# Mutational study of a minibinder against a peptidase C39 domain-containing protein

The target is a bacterial peptidase C39 domain-containing protein.

Target sequence: MPCRLAGLFALFFSLAFQGVATGAPGIWLDVPFVKQERNACGAASISMVMQYWNKDKSLLLSAGADPRVIQQALYSKEAKGIFASSMERYFQEAGFRTFVFQGEWMDLKHHLLLGRPLIVCLKGSRRNDPRHYVVVTGLDWQQDLVLVNDPAQRKLLRLERADFEKSWNAAGQWTLLALPKQDE

Starting binder sequence: MTKIEKAIIESVKEYGFDVPESELLEMAKKVLKDGEKKIKRLLEEEDYEEEVLEDYYYAFAMQVSNYVAANQ

The two are predicted to dock like this:
């Protein structure tokens, strides 16, 4: 595999031993961007994560990462989108391990430093505001920013940490980590 | 040194690294080579937003900073 992003991961481990002002200001993972179709933020988010990992494998999984295929397979009128459990199953059937948890800032930092983008759910403050999936691709801990690919807006959207956490908390801090299986 | 390279290096220097500018330039060139196609595609759009271009410069500077931190 020509892309050894494990080397990038190793670079951030060296940084973790610094307790001085000379450390890296943040982390950004270049996750491919997928613009969503109407009501398709879940499918686009799954697609972005699968494409990110597929770059390292050079595999023939491009059809399973197609956001239109994902939307067709998983869209539910009841959910007005894709159920979280359906996202997990789709990743698992595609050869990923999945972890769903209530995330915190340090969880984002930990996994991003390991080269792992995350899917999170954001929601407005009103009770009936719709849930929206985005991919967390980075953090800037000097400026307290969260870097996301927002399939409804654009790649590399820089969100203030406080605003991000408010929307994330409103959605229960829901966080999904999908990692390729080694033996598959 | 191009305007883009200068902007990236200036941003990296604001993080306080003690690294020769020639080394920062070498790393900036590597990062820009990987991102060159994306920037070229953006610049060819008639209505591209400068904010999006500046976001790419921001991300590239962060990547250069990560390389610098790893090599110290």
């Amino acid at each position: 595999m020509p892309c050894r992003l494990a080397g990038l991961f190793a670079l951030f481990f060296s940084l973790a031993f610094q307790g001085v002002a000379t450390g890296a200001p943040g982390i950004w993972l270049d996750v491919p961007f997928v613009k969503q179709e109407r009501n398709a933020c879940g499918a686009a988010s799954i697609s972005m994560v699968m494409q990110y990992w597929n770059k390292d494998k050079s595999l023939l999984l491009s059809a399973g990462a197609d956001p239109r295929v994902i939307q067709q397979a998983l869209y539910s009128k009841e959910a007005k989108g894709i159920f979280a459990s359906s996202m997990e199953r789709y990743f698992q059937e595609a050869g990923f391990r999945t972890f769903v948890f209530q995330g915190e800032w340090m969880d984002l930092k930990h996994h991003l430093l390991l080269g792992r983008p995350l899917i999170v759910c954001l929601k407005g403050s009103r009770r009936n505001d719709p849930r929206h999936y985005v991919v967390v691709t980075g953090l800037d801990w000097q400026q307290d920013l969260v870097l996301v690919n927002d399939p409804a807006q654009r790649k590399l959207l820089r969100l203030e940490r406080a605003d991000f956490e408010k929307s994330w908390n409103a959605a229960g801090q829901w966080t999904l980590l999908a990692l390729p299986k080694q033996d598959e | 040194m191009t305007k883009i390279e200068k902007a990236i290096i200036e941003s990296v220097k604001e993080y306080g690294f003690d690294v020769p500018e020639s080394e920062l330039l070498e790393m900036a060139k590597k990062v820009l080579k990987d991102g060159e196609k994306k920037i070229k595609r953006l610049l060819e759009e008639e209505d591209y937003e400068e904010e999006v271009l500046e976001d790419y410069y921001y991300a590239f500077a962060m990547q250069v900073s990560n390389y610098v931190a790893a090599n110290q």

All structures and binding outcomes described here are computed predictions, not measurements.

## Step 1: V52I, Y56N and Y58F

Predicted engagement of the target wanes with V52I, Y56N and Y58F. In the starting binder, V52 grazes target R154, Y56 rests against target K155, and Y58 hydrogen-bonds to target D140. Phenylalanine lacks the hydroxyl for that bond, which may contribute, but the variant cannot be placed reliably and the individual effects are unresolved. The starting design is kept.

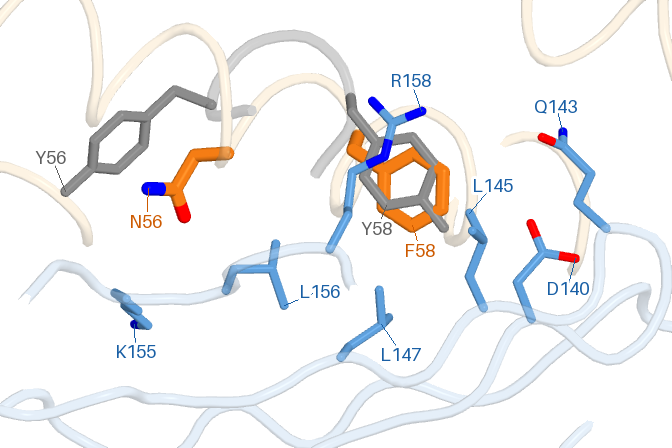
Y58F and Y56N near target D140, K155 and R158, with old side chains gray, new ones orange and target residues blue. These views use one predicted model apiece and draw its polar contacts as dashes; the text counts only contacts that most of the models share.

## Step 2: Q63V

If Q63V is tested, it is expected to come out ahead of the starting design. Both glutamine and valine lie against target W28, so the contacts alone do not explain the gain, although a nonpolar side chain may suit the indole ring better. The variant becomes the best design so far.

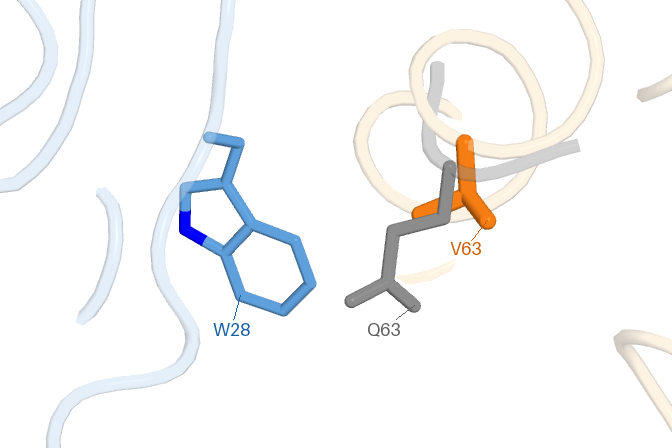
Q63V beside target W28.

## Step 3: D55Y

As a result of D55Y, much of the predicted affinity is lost. Binder D55 forms salt bridges with target R154 and R158 and touches L156, whereas the tyrosine variant has no dependable pose. The mutation removes a charge and adds a ring that may be too large for this site. It is discarded.

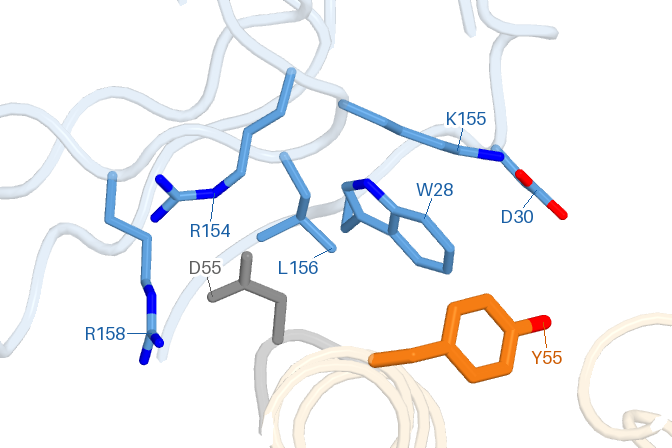
D55Y laid onto the earlier design's pose, near target R154, L156 and R158.

## Step 4: F17W and A69V

If the binder undergoes F17W and A69V, its complex is predicted to form about as readily. Binder W17 keeps the contact with target P25 and adds a hydrogen bond to the G23 backbone. Where binder A69 sits against target G23 and A24, valine only brushes A24, G26 and L113.

The pose shifts, giving binder S65 a hydrogen bond to the target G26 backbone but breaking the bond from binder Y15 to target D140. Gains and losses may cancel, and neither mutation is kept.

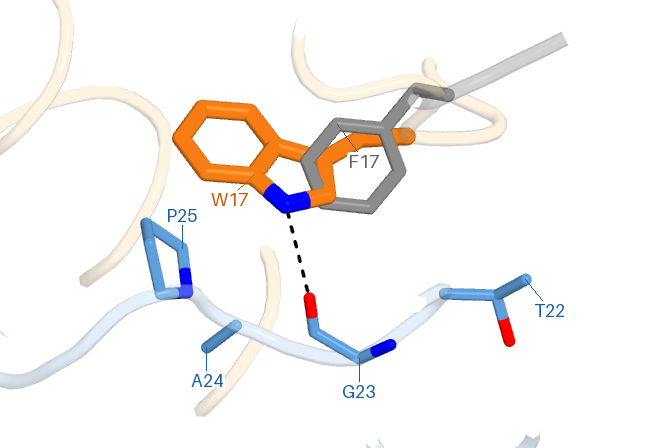
F17W beside target G23, A24 and P25.

## Step 5: Y58D

Modelled engagement persists almost unchanged with Y58D. Binder Y58 hydrogen-bonds to target D140 and lies against L147, L156 and R158. In a shifted pose, aspartate exchanges these contacts for a salt bridge with target R158, suggesting that a charge pair can compensate for the ring. Y58 stays.

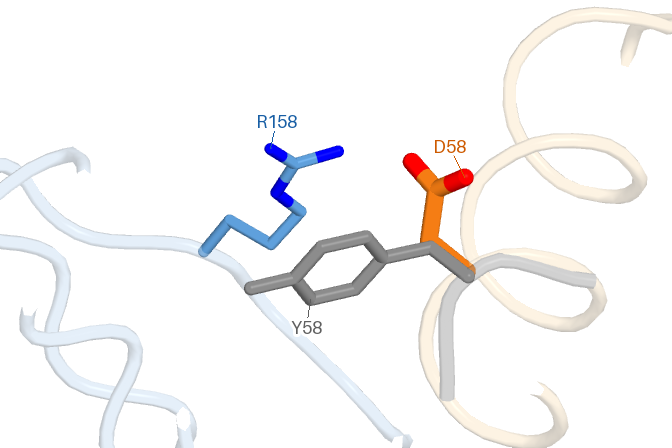
Y58D near target R158, with the old binder laid onto the new pose.

## Step 6: M27Y, D55S and A59V

The combination of M27Y, D55S and A59V is expected to finish far ahead of the best design so far. Binder S55 gives up the salt bridges to target R154 and R158 but hydrogen-bonds to the L156 backbone. Binder V59 keeps alanine's contact with target W28 and also reaches L156. Binder position 27 makes no steady contact with either side chain.

A small polar residue may let the helix settle against the target strand while valine fills nonpolar space, though no mutation is isolated. All three are carried forward.

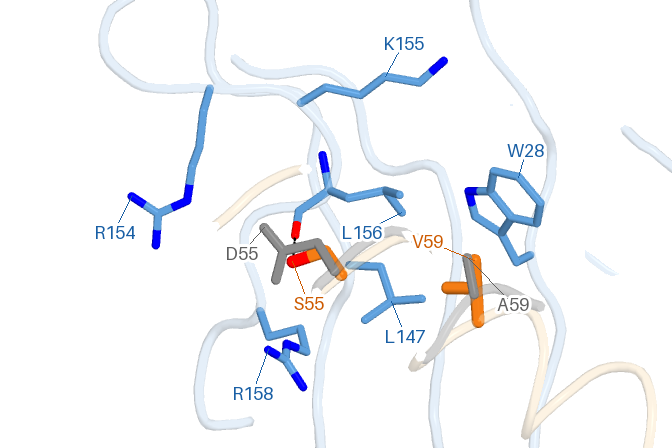
D55S and A59V near target W28, R154, L156 and R158.

## Step 7: V52I and M62F

With V52I and M62F, predicted affinity falls sharply. The contact of binder position 52 with target R154 becomes marginal. Binder F62 retains methionine's contacts with target G26, I27 and D140 and adds P25 and L147, but binder Y15 and S55 lose their hydrogen bonds to target D140 and L156, respectively. The rigid ring may wedge the surfaces apart. Both mutations are dropped.

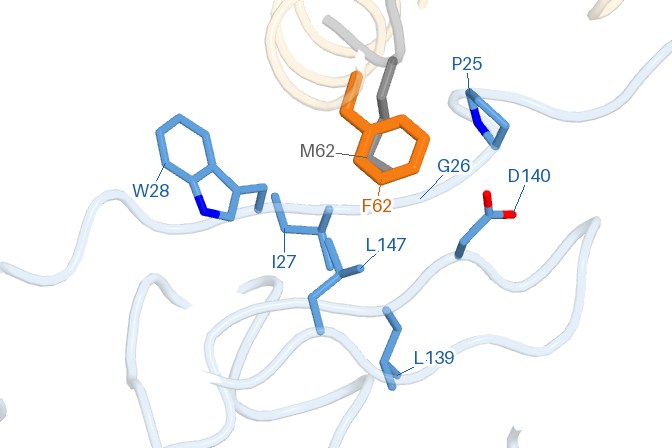
M62F among target P25, G26, I27, D140 and L147.

## Step 8: M62K and Q72V

If the binder acquires M62K and Q72V, its complex is predicted to form far less readily. No reliable pose emerges. Binder Q72 has no steady partner, whereas M62 lies against target G26, I27 and D140. The cost of burying a lysine charge there is a plausible cause, despite the nearby aspartate. Neither mutation is retained.

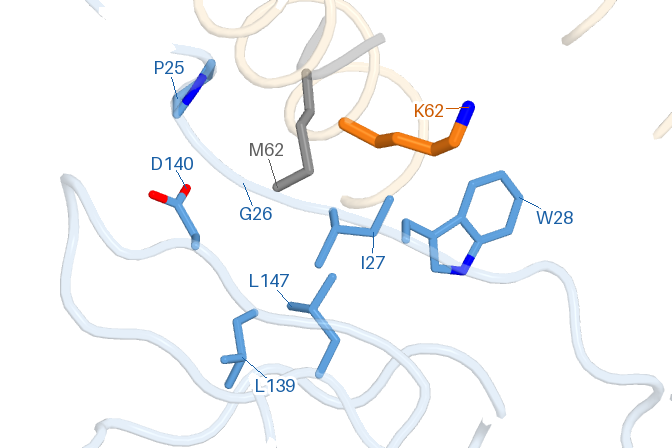
M62K laid onto the earlier design's pose, near target G26, I27 and D140.

## Step 9: S11Y and L43K

Computed engagement intensifies with S11Y and L43K. Binder Y11 just reaches target R158, where serine has no lasting contact, and position 43 has no steady partner before or after. Elsewhere, binder D47 meets target K35 and binder S55 hydrogen-bonds to target R154, while binder N66 loses its bond to the target G26 backbone. The benefit may be indirect. Both mutations are adopted.

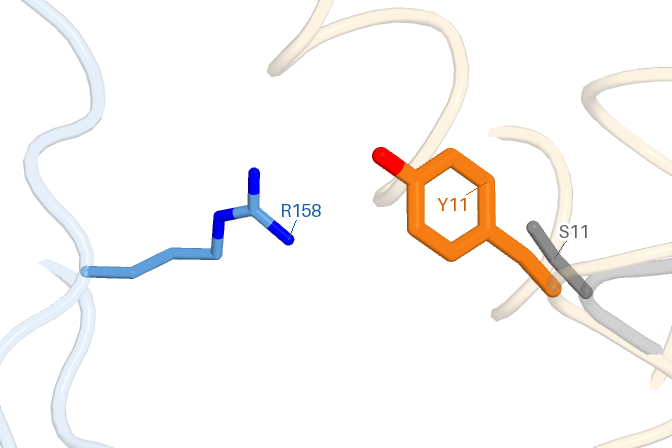
S11Y beside target R158.

## Step 10: K38I and V52T

If tested, the variant with K38I and V52T is expected to come out about level with the best design so far. Binder I38 loses the salt bridge to target D30, and binder T52 keeps contact with target K155 but not R154. Neither lost contact appears essential. The pair is set aside.

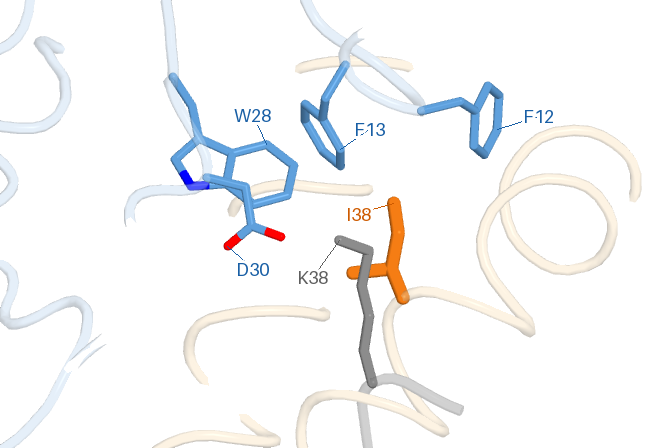
K38I near target F12, W28 and D30.

## Step 11: Y15N, V59A and M62F

As a result of Y15N, V59A and M62F, predicted affinity drops steeply. Binder Y15 lies against target P25, Q142 and Q143 and hydrogen-bonds to D140, while binder V59 spans target W28 and L156. Shrinking both probably removes useful packing, and binder F62 may crowd the surface around target G26. The new contacts cannot be assigned with confidence, and the variant is rejected.

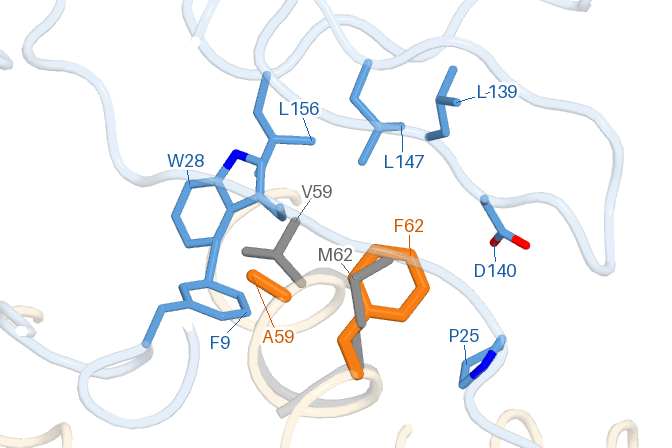
M62F and V59A near target P25, W28, D140 and L156.

## Step 12: Y15K, K38R and E51D

After Y15K, K38R and E51D, the complex is expected to form much less readily. In a shifted pose, binder K15 replaces tyrosine's broad contacts with only a hydrogen bond to target Q142. Binder R38 preserves the salt bridge to target D30, while the shorter binder D51 scarcely reaches target R154. Losing the tyrosine is a likely contributor, though not an isolated one. None is kept.

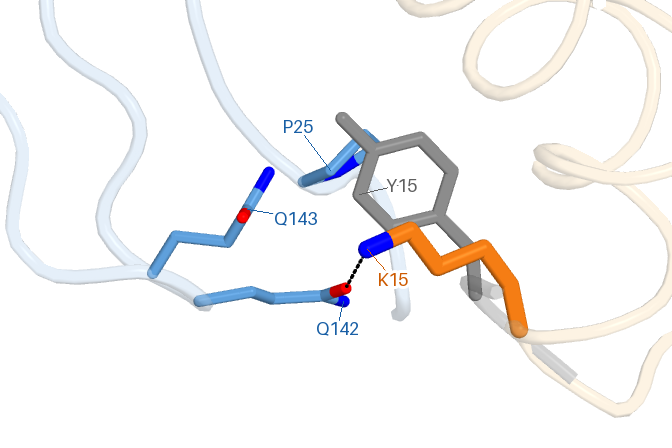
Y15K near target P25, Q142 and Q143, with the old binder laid onto the new pose.

## Step 13: V52T, Y58H and M62L

Predicted engagement strengthens with V52T, Y58H and M62L. Binder H58 leaves target L147 but keeps the hydrogen bond to D140 and adds one to R158. Binder L62 rests on target P25 and G26, releasing I27 and D140, and binder T52 retains only target K155.

Binder Y11 now hydrogen-bonds to target R158, and binder D47 and E49 form salt bridges with target K35 and R154, respectively. This polar network may outweigh the contacts lost. All three mutations enter the best design so far.

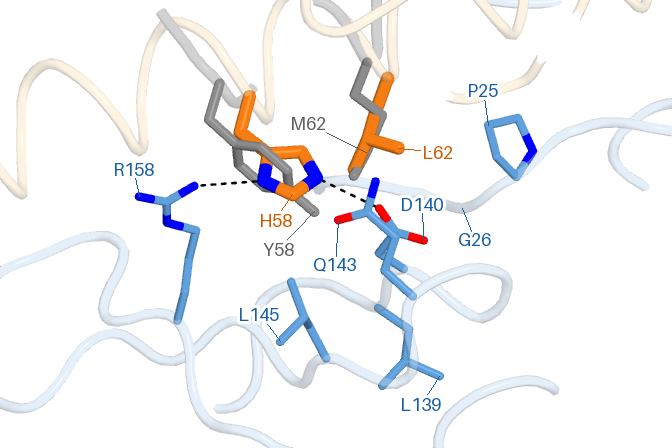
M62L and Y58H near target P25, G26, D140 and R158.

## Step 14: E51K and S65A

A test of E51K and S65A is expected to place the variant roughly level with the best design so far. Binder K51 forfeits the salt bridge to target R158 and brings a like charge near R154, a cost that solvent might soften. Binder A65 touches target P25 as serine does, and the binder Y15 backbone gains a hydrogen bond to target Q142. Neither mutation is adopted.

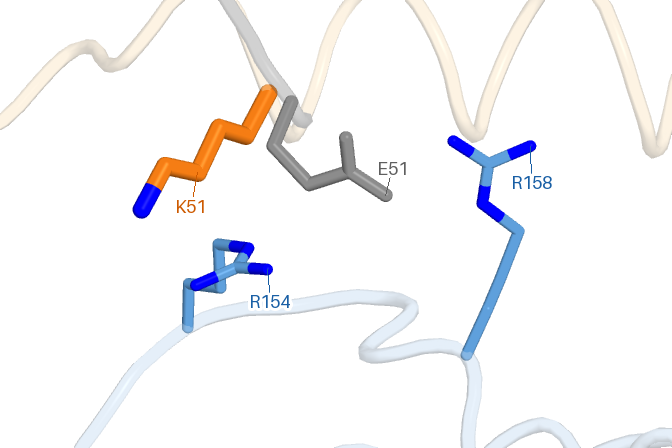
E51K beside target R154 and R158.

## Step 15: K38A, S55D and L62M

K38A, S55D and L62M together cause a large loss of predicted affinity. The variant's pose is uncertain. Alanine cannot keep the salt bridge to target D30, although step 10 tolerates its removal. Binder S55 hydrogen-bonds to target R158 and the L156 backbone, and aspartate, lacking a hydroxyl, may not reproduce this arrangement. Replacing binder L62 beside target P25 and G26 may also matter. All three are discarded.

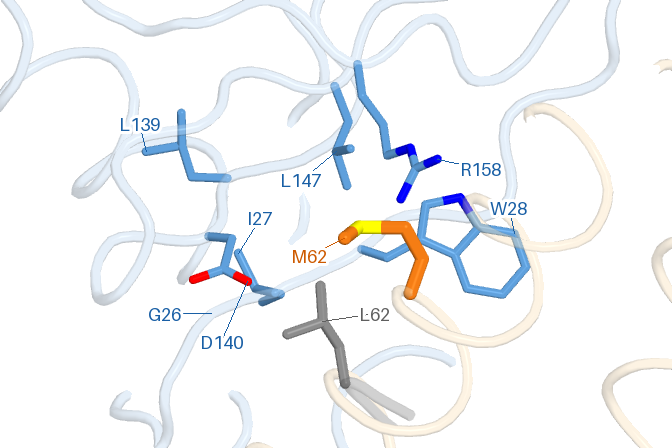
L62M laid onto the earlier design's pose, near target G26, I27 and D140.

## Step 16: Y11F, L42A and H58F

If the binder undergoes Y11F, L42A and H58F, its complex is predicted to form far less readily. No trustworthy pose is found. Phenylalanine cannot make the hydrogen bonds from binder Y11 to target R158 or from binder H58 to target D140 and R158. Binder L42 has no steady target contact, but shortening it could loosen the fold. The variant is dropped.

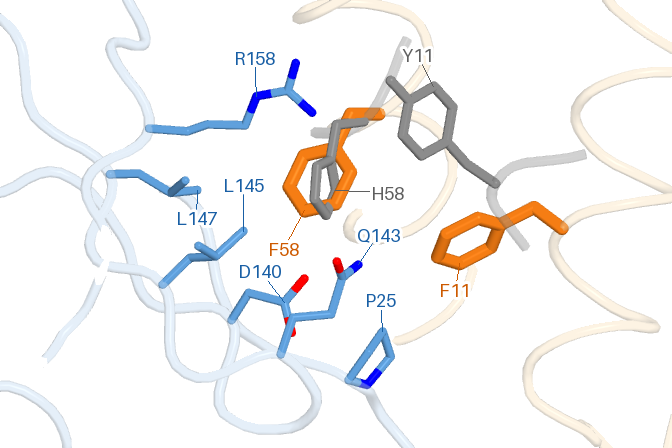
H58F and Y11F near target D140, L147 and R158.

## Step 17: S55W

Modelled engagement wanes markedly with S55W. Tryptophan spreads across target R154, L156, L157 and R158 but loses serine's hydrogen bonds. Binder Y11 and E51 also lose their polar links to target R158. Together with D55Y, this suggests that the site cannot accommodate a bulky ring. S55 is retained.

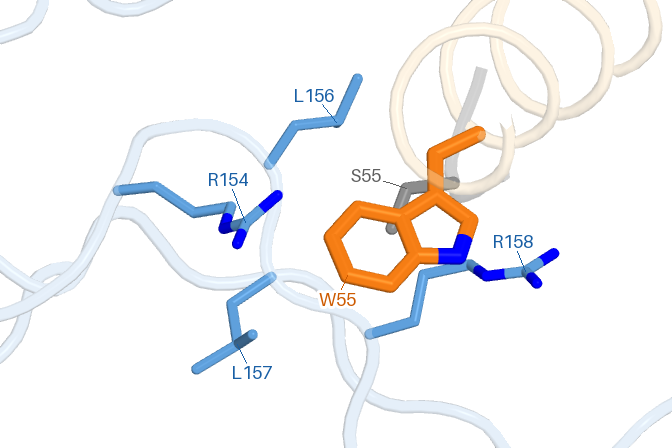
S55W against target R154, L156, L157 and R158.

## Final design and target preferences

The best design overall comes from step 13 and is predicted to bind far better than the start, with a confidently modelled interface. It carries S11Y, M27Y, L43K, V52T, D55S, Y58H, A59V, M62L and Q63V.

Final binder sequence: MTKIEKAIIEYVKEYGFDVPESELLEYAKKVLKDGEKKIKRLKEEEDYEEETLESYYHVFALVVSNYVAANQ

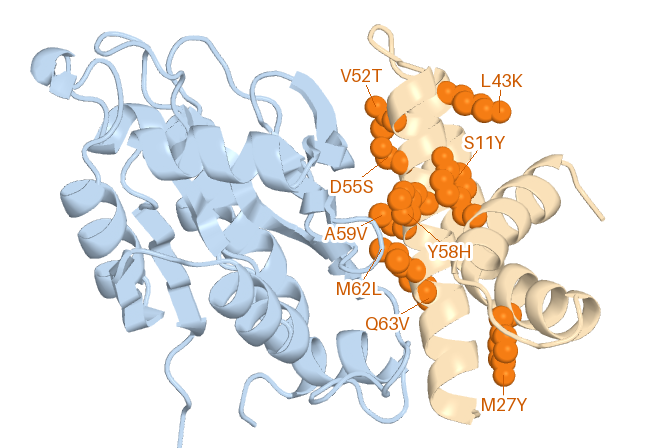
The final complex, with the target pale blue, the binder pale orange and side chains that differ from the start as orange spheres.

The predictions favor an interface centered on the binder's third helix, although most preferences are inferred from grouped mutations. Binder position 55 suits a small hydrogen-bonding residue against the target L156 backbone, and position 58 a polar side chain that engages target D140, R158 or both. Modest aliphatic residues are favored nearby: valine at 59 against target W28 and L156, leucine at 62 against target P25 and G26, and valine at 63, the only gain shown by a single mutation.

Around this center, the predictions favor tyrosines at binder positions 15 and 11, bonding to target D140 and R158, respectively. Acidic binder residues at 47, 49 and 51 complement the target's basic side chains, though the salt bridges from binder 38 and 51 appear dispensable.

Bulky aromatics at binder position 55 are the clearest thing to avoid. Variants with phenylalanine at 58, phenylalanine or lysine at 62, or a replacement for Y15 also fare poorly. Extra packing is not favored when it comes at the expense of the central hydrogen bonds.